Swaps in a minibinder against a Chloroflexota antibiotic biosynthesis monooxygenase

A proline, its ring set in a loop just ahead of a strand, marks this site on an antibiotic biosynthesis monooxygenase from Chloroflexota. Around it, helices and loops present a mix of nonpolar and charged side chains to the two helices of a 66-residue minibinder. All structures and binding outcomes here come from computation, and none has been measured.

Target sequence: MLDRHVRVVARIIAQPDAIDEVRSVLIDLIEPTRQESGCVAYEVLQADDRPAQFVVLEIWATRTDFQQHMESDHFNRAADRLAKVVAETPSILSYTDIS

Starting binder: NEEESEARARVIRQAQRDLRFLRQQLEDFRAERGEDGDEDEEDEESMIQYRMRFVLRLLRALRRSQ

Modelled complex:
């Protein structure tokens, strides 16, 4: 368990007229998420050439820590805010490090 | 406005498609896992379930009256 980090990539596409709102939602997530004890890394990126596209890079110490994150108040509030301003459903997928 | 209503409807349809896909993934995973499941397979099943919960949350938020 301790050596099995969970790597997650979330991809969020804002509606063209809601880019600032999506950015605000994701920025508001950063500090509460980084305070979670299982959060190893949490980075929010915006594409340079496609400003409506955001990517969140996450590393969690355990699957339980990621589950707690997805059940947290700050995650759930973010999901509620995003639902009305995204152009498509966000993807949230886990990945294996193959390097 | 009309563009916002169209985006909302599109996201609802995509979320519904995502849920159907994830349910099928979960069913297929459980059928293949059988008695041979191990800790890594339980981890993957949990990730499918978490994605489903997220998509359900989005649907509930979209369906709440404005």
């Amino acid at each position: 368990m301790l050596d099995r980090h969970v790597r997650v990539v979330a991809r969020i596409i804002a509606q063209p007229d809601a880019i600032d709102e999506v950015r605000s939602v994701l920025i508001d997530l950063i500090e509460p998420t980084r305070q979670e004890s299982g959060c190893v890394a949490y980075e929010v990126l915006q594409a340079d050439d496609r400003p409506a596209q955001f990517v969140v890079l996450e590393i969690w110490a355990t699957r339980t820590d990621f589950q707690q994150h997805m059940e947290s108040d700050h995650f759930n509030r973010a999901a509620d805010r995003l639902a009305k301003v995204v152009a498509e459903t966000p993807s949230i997928l886990s990945y294996t490090d193959i390097s | 406005n009309e563009e916002e209503s169209e985006a909302r409807a599109r996201v609802i349809r995509q979320a519904q498609r995502d849920l159907r896909f994830l349910r099928q993934q979960l069913e297929d995973f459980r059928a293949e896992r059988g008695e041979d499941g191990d800790e890594d397979e339980e981890d993957e099943e949990s990730m499918i379930q978490y994605r489903m919960r997220f998509v359900l949350r989005l649907l509930r938020a979209l369906r709440r009256s404005q």

Each mutant is compared with the reference, the best design so far, which is initially the starting binder. Swaps are always in the binder, and target residues are labelled as such.

The first mutant is A7→V/R51→A. A7, in helix 1, rests on target Q15, while R51, in helix 2, grazes target strand residues I92 and L93. The pair is predicted to bind worse. V7 keeps its contact, A51 leaves the strand, and V11 and F54 lose some packing. Either added bulk at 7 or lost reach at 51 could be responsible.

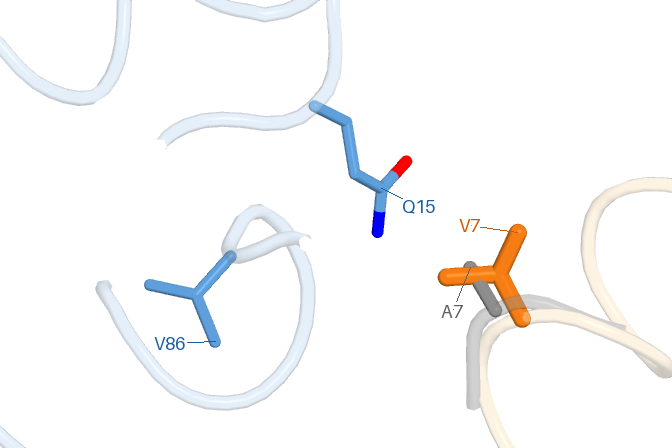
A7→V beside target Q15 and V86, with the old side chain gray, the new one orange and target residues blue. Dashes in these pictures mark polar contacts in a single prediction; the text counts only contacts that most of the models share.

In E4→D/D43→Q, E4 lies near the like charge of target D17, and D43 forms a salt bridge with target R63. Predicted affinity is about unchanged. D4 preserves the repulsion, and Q43 still lies against the arginine without the bridge, which seems dispensable in this setting.

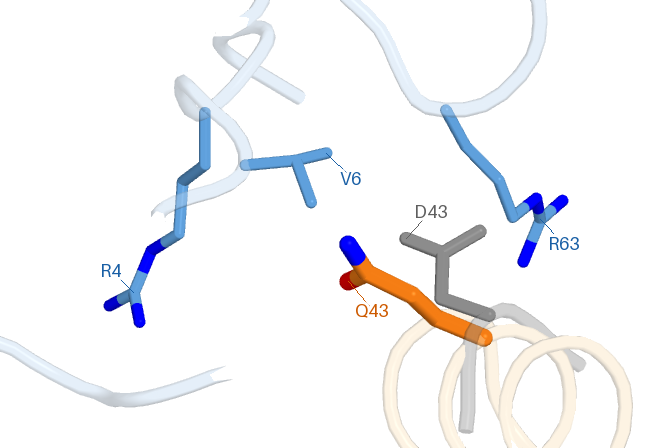
D43→Q with target R4, V6 and R63.

E39→S/R57→Q alters helix 2, where E39 has no lasting contact and R57 lies on target N76 and pairs with target D80. The predicted effect is neutral. Q57 trades the salt bridge for a hydrogen bond to target N76, which may compensate.

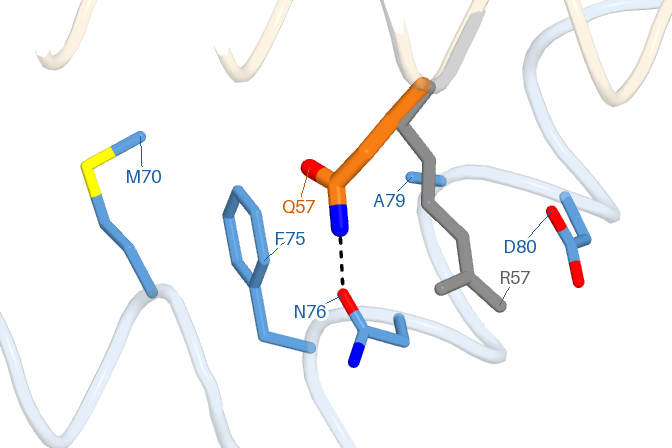
R57→Q with target N76, A79 and D80.

E39→D/L58→I shortens the same free glutamate and reshapes a leucine resting on target helix residues A79 and A83. The mutant is predicted to bind about as well as the reference. I58 touches both alanines, so a nonpolar side chain of equal size appears to do the same job.

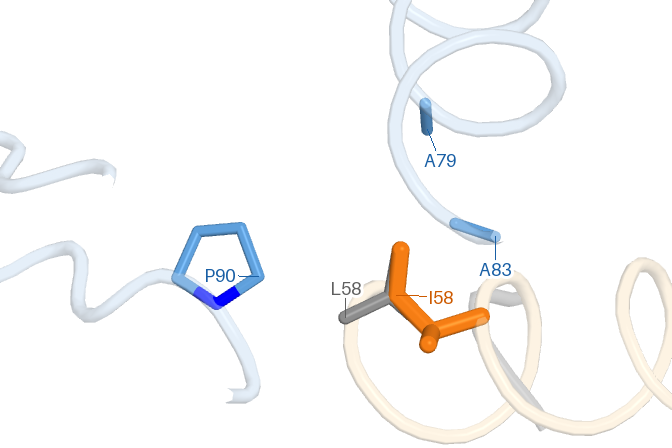
L58→I with target A79, A83 and P90.

D40→Q/R51→E replaces two residues with faint contacts, D40 at target R4 and R51 at target I92 and L93. The swaps are predicted to destabilize the complex. Q40 has no steady partner, and E51 still skims the strand. The contacts explain little, although both mutants lacking R51 fare worse, hinting that the arginine is useful.

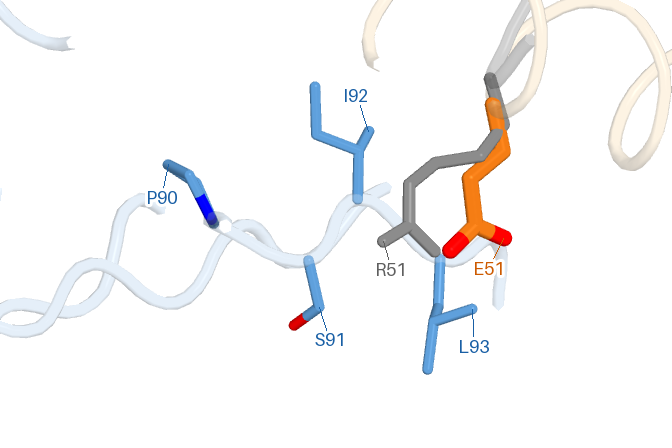
R51→E with target P90, S91, I92 and L93.

E4→R/R8→I reverses the charge near target D17 and replaces an arginine that makes no regular contact. Predicted affinity is higher, and both swaps enter the reference. Binder R4 forms a salt bridge with target D17 and a hydrogen bond with target Q15, while I8 lies against target K84. Turning repulsion into attraction is a likely reason, though the new packing may contribute.

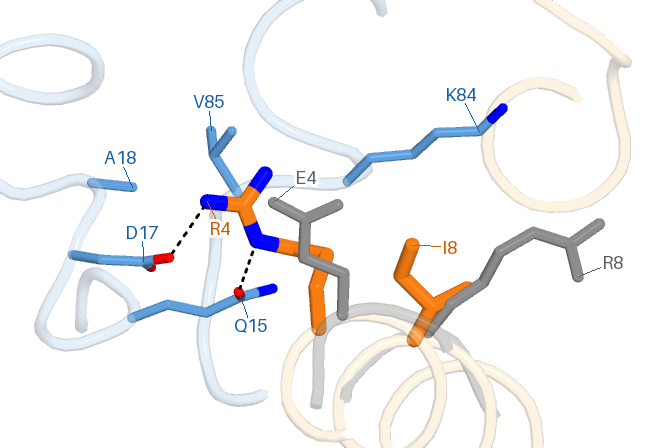
E4→R/R8→I with target Q15, D17 and K84.

R4→Q/D18→N neutralizes that arginine along with D18, which hydrogen-bonds to target loop residue T89. The predicted effect is negative. Q4 bonds to the backbone of target K84 in place of its former partners, N18 only brushes the threonine, and binder E3 now sits near target D17. Both the poorer charge match and the lost hydrogen bonds plausibly cost something.

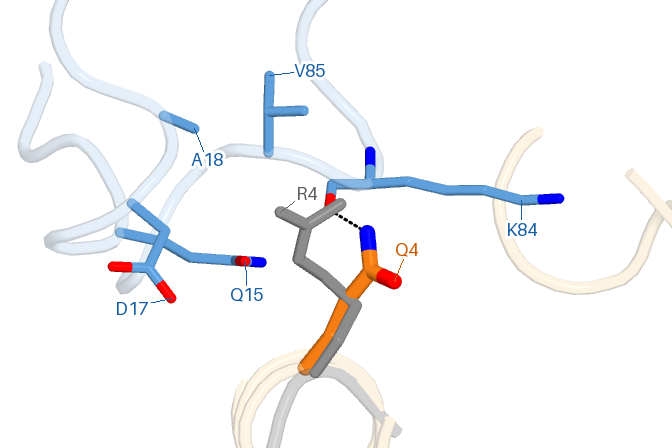
R4→Q with target Q15, D17 and K84.

In I8→M/R57→A, the old residues lean on target K84 and N76, respectively. This mutant is predicted to bind far worse. It cannot be placed reliably on the target, so there are no new contacts to interpret and neither swap can be singled out.

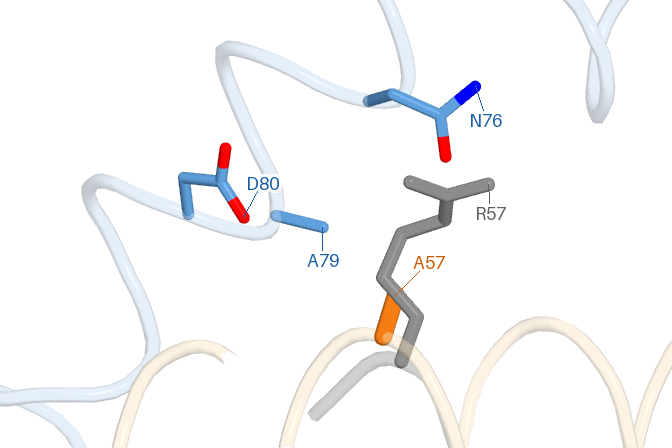
R57→A with target N76, A79 and D80.

Y50→I/L58→F removes one ring from helix 2 and adds another. Y50 lies on target Q67 and M70, and L58 at this stage touches target A83. The pair is predicted to stabilize the complex and is carried forward. I50 meets target R63, F66 and Q67, while F58 spreads across target A79, L82, A83, V86, T89 and P90, although A7, I8 and L62 lose some contact. The phenyl ring probably fills this largely nonpolar patch better than leucine or isoleucine, but I50 may share the credit.

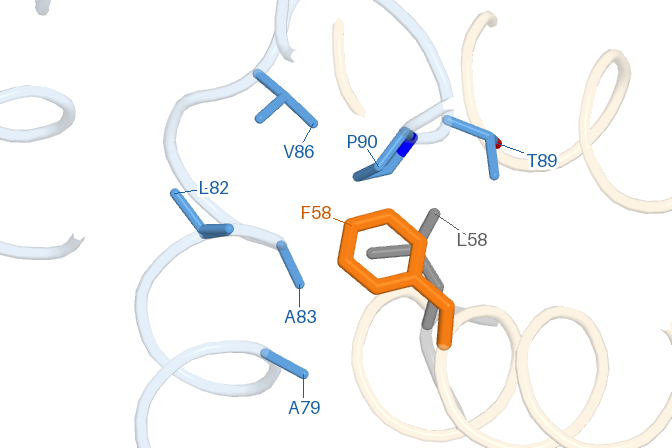
L58→F with target A79, L82, A83, V86, T89 and P90.

F21→E/R53→N changes F21, which has no stable partner on the target, and R53, now only just reaching target Q67 and E71. Predicted affinity holds level. Neither new residue engages the target, suggesting that both positions are peripheral.

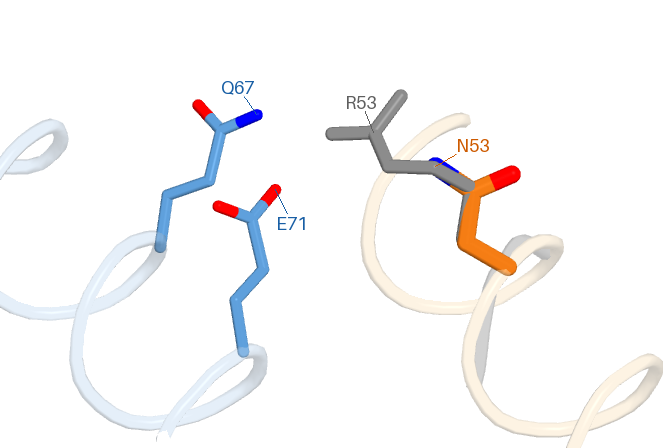
R53→N with target Q67 and E71.

In R4→P/F54→Y, binder R4 bonds to target Q15, D17 and the K84 backbone, and F54 sits among target M70, F75, P90 and I92. Predicted affinity is much lower. P4 loses the arginine's contacts, Y54 no longer meets target P90, and F58 slips off target A79. Proline may disturb helix 1 as well as removing a charge, and a hydroxyl may suit the nonpolar patch poorly. Their shares cannot be separated.

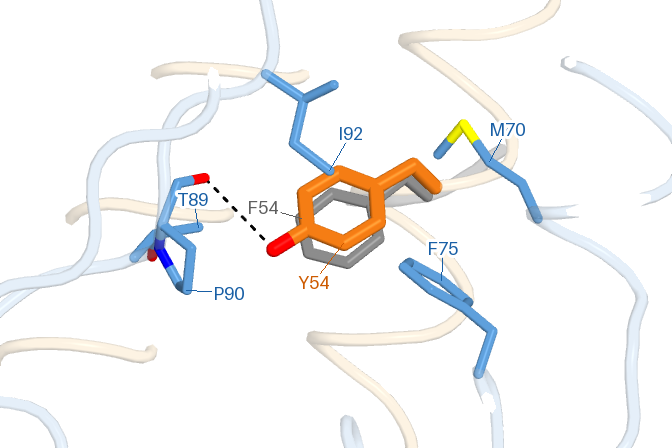
F54→Y with target M70, F75, P90 and I92.

D18→Q/R57→N involves D18, now only grazing target T89, and R57, now hydrogen-bonded to the backbone of target M70. No clear change in binding is predicted. Q18 remains at the fringe and N57 loses contact, while Q14 gains a hydrogen bond to target T89. As with glutamine earlier, arginine at 57 appears replaceable.

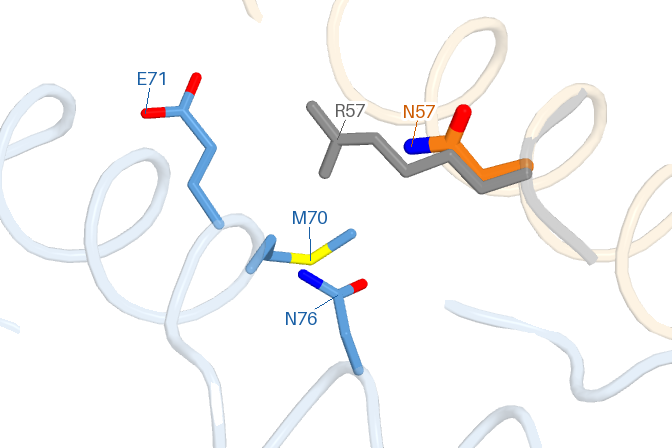
R57→N with target M70, E71 and N76.

A15→S/D18→I changes two helix 1 residues that both sit loosely against target T89. The mutant is predicted to bind better and becomes the reference. S15 hydrogen-bonds to the threonine through backbone and side chain, I18 presses against it, and Q14 adds a bond to it. R51 also bonds to the backbone of target I92. Threonine carries both a hydroxyl and a methyl group, so a polar partner beside a nonpolar one plausibly suits it.

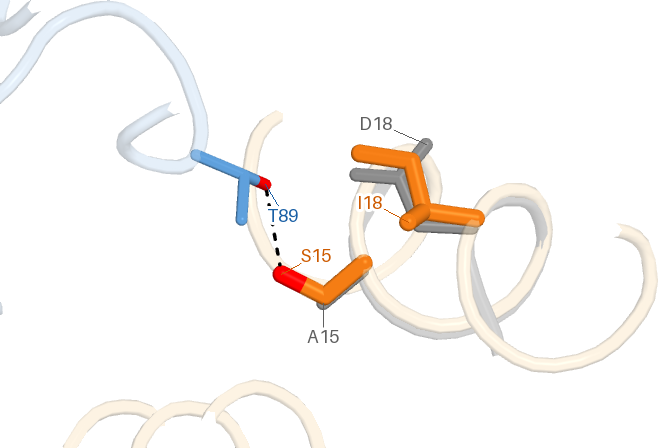
A15→S/D18→I with target T89.

In S46→D/M47→F, both old residues contact target R63, and M47 also touches target F66. The predicted effect is negative. D46 stays beside the arginine without forming a salt bridge, and F47 leaves it to lie on target F66, L93 and S94. R51 loses its bond to the strand and F58 some packing, so the rigid ring may be displacing helix 2.

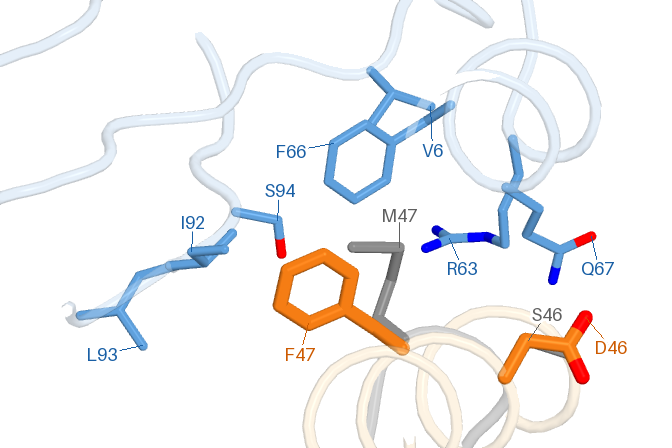
S46→D/M47→F with target R63, F66, L93 and S94.

N1→S/S65→A alters the binder's ends, where N1 brushes target D17 and S65 skims target A83 and K84. Predicted affinity is essentially the same. S1 makes no steady contact and A65 settles on target K84, while R51 loses its bond to the strand. These shifts seem either minor or offsetting.

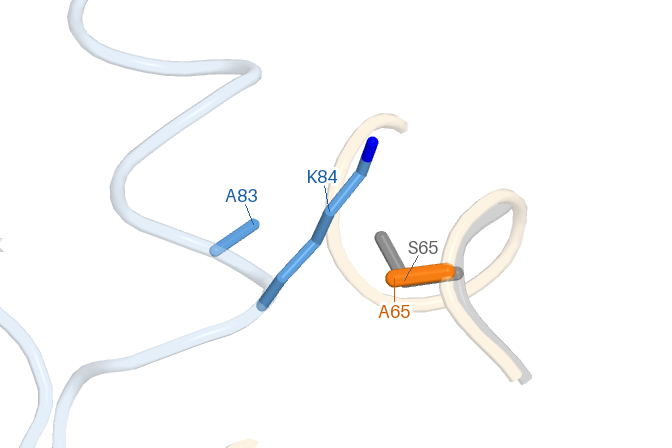
S65→A with target A83 and K84.

N1→S/A61→K repeats the terminal swap and lengthens A61, which scarcely reaches target A79, D80 and A83. The predicted effect is neutral. K61 hydrogen-bonds to target N76 and pairs with target D80, and R53 pairs with target E71. At the other end of the helix, however, E39 and D43 lose bridges to target R4 and R63, respectively, which may cancel the gain.

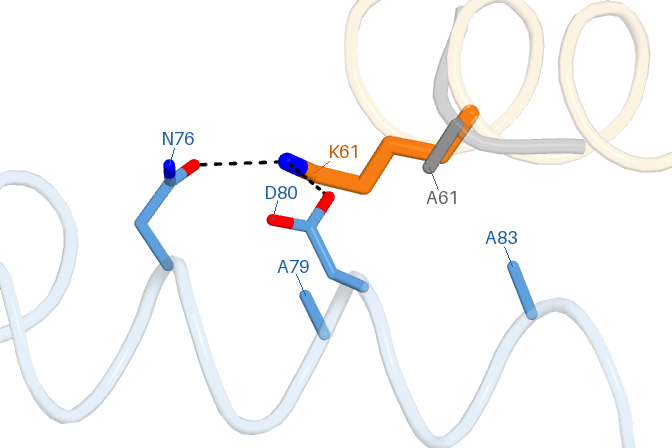
A61→K with target N76, A79, D80 and A83.

In Q14→N/D43→L, Q14 lies along target E88 and T89, bonding to the threonine's backbone and side chain, and D43 bridges to target R4 and R63. The swaps are predicted to destabilize the complex greatly. N14 keeps only the side-chain bond, L43 touches target R63 with no charge to offer, and E39 loses its bridge too. Because glutamine at 43 was tolerated earlier, the shorter reach at 14 is suspect, but leucine between arginines may also be costly.

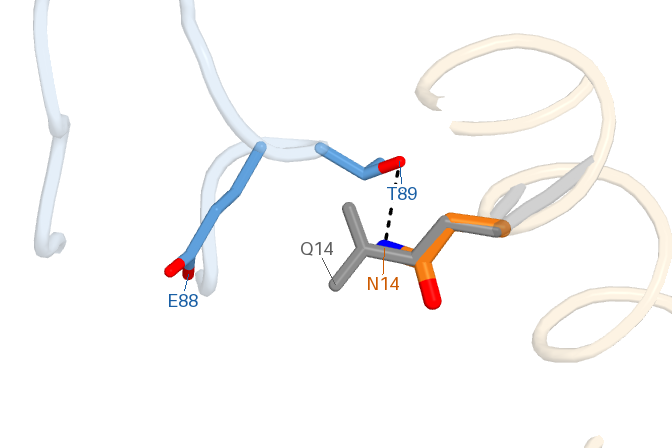
Q14→N with target E88 and T89.

R57→K/L62→S replaces an arginine bonded to target N76 and the M70 backbone, and a leucine resting on target A83. Predicted affinity is far lower, and no dependable bound arrangement emerges. Position 57 has accepted glutamine and asparagine, which points toward the lost leucine. That remains uncertain, since the mutant carrying A57 also fared very poorly.

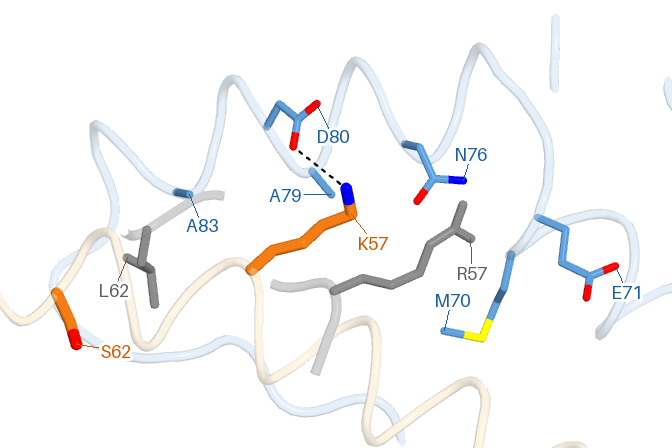
R57→K/L62→S with target M70, N76 and A83.

In I18→Q/R64→Y, I18 covers target T89 and R64 forms a salt bridge with target D80. The mutant is predicted to bind worse. Neither replacement holds a contact, so the lost packing, the lost charge pair or both probably account for the decline.

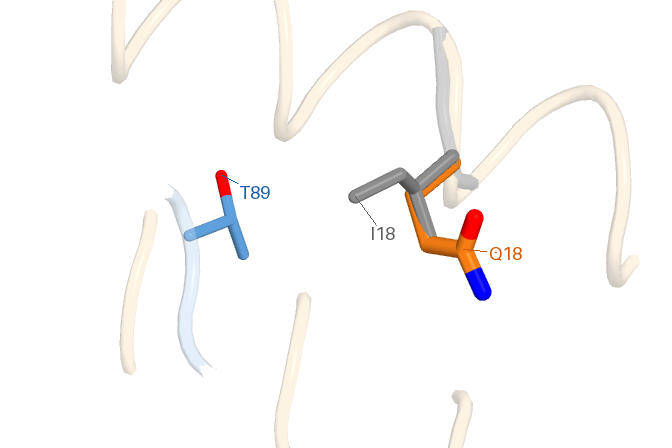
I18→Q with target T89.

The best design overall carries E4→R/R8→I/A15→S/D18→I/Y50→I/L58→F. It is predicted to bind far better than the starting binder, and its interface is modelled with confidence.

Final binder: NEERSEAIARVIRQSQRILRFLRQQLEDFRAERGEDGDEDEEDEESMIQIRMRFVLRFLRALRRSQ

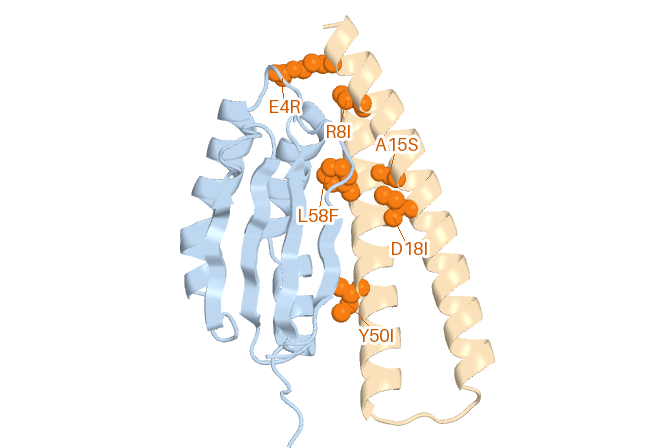
The final complex, with the target pale blue, the binder pale orange and side chains that differ from the start as orange spheres.

The predictions favor a nonpolar center on helix 2, with F54 against target M70, F75, P90 and I92, and F58 in the patch running from target A79 to P90. Aliphatic side chains flank these rings, with M47 and I50 near target F66 and L62 on target A83. On helix 1, they favor surrounding target T89 with a long amide at 14, a small hydroxyl at 15 and branched nonpolar residues at 11 and 18. At the rim, the favored design matches charges, placing arginine at 4 near target D17 and E21, acids at 39 and 43 toward target R4 and R63, and arginine at 64 near target D80. It also keeps R51 along the target strand.

Positions 1, 21, 39, 53, 61 and 65 tolerate the swaps tried, and extra salt bridges do not by themselves raise predicted affinity. Because every swap was made in a pair, the warnings are provisional. The predictions argue against an acid, glutamine or proline at 4, a shorter side chain at 14, leucine at 43, a ring at 47, loss of the arginine at 51, a hydroxyl on the ring at 54, and polar residues at 18 or 62.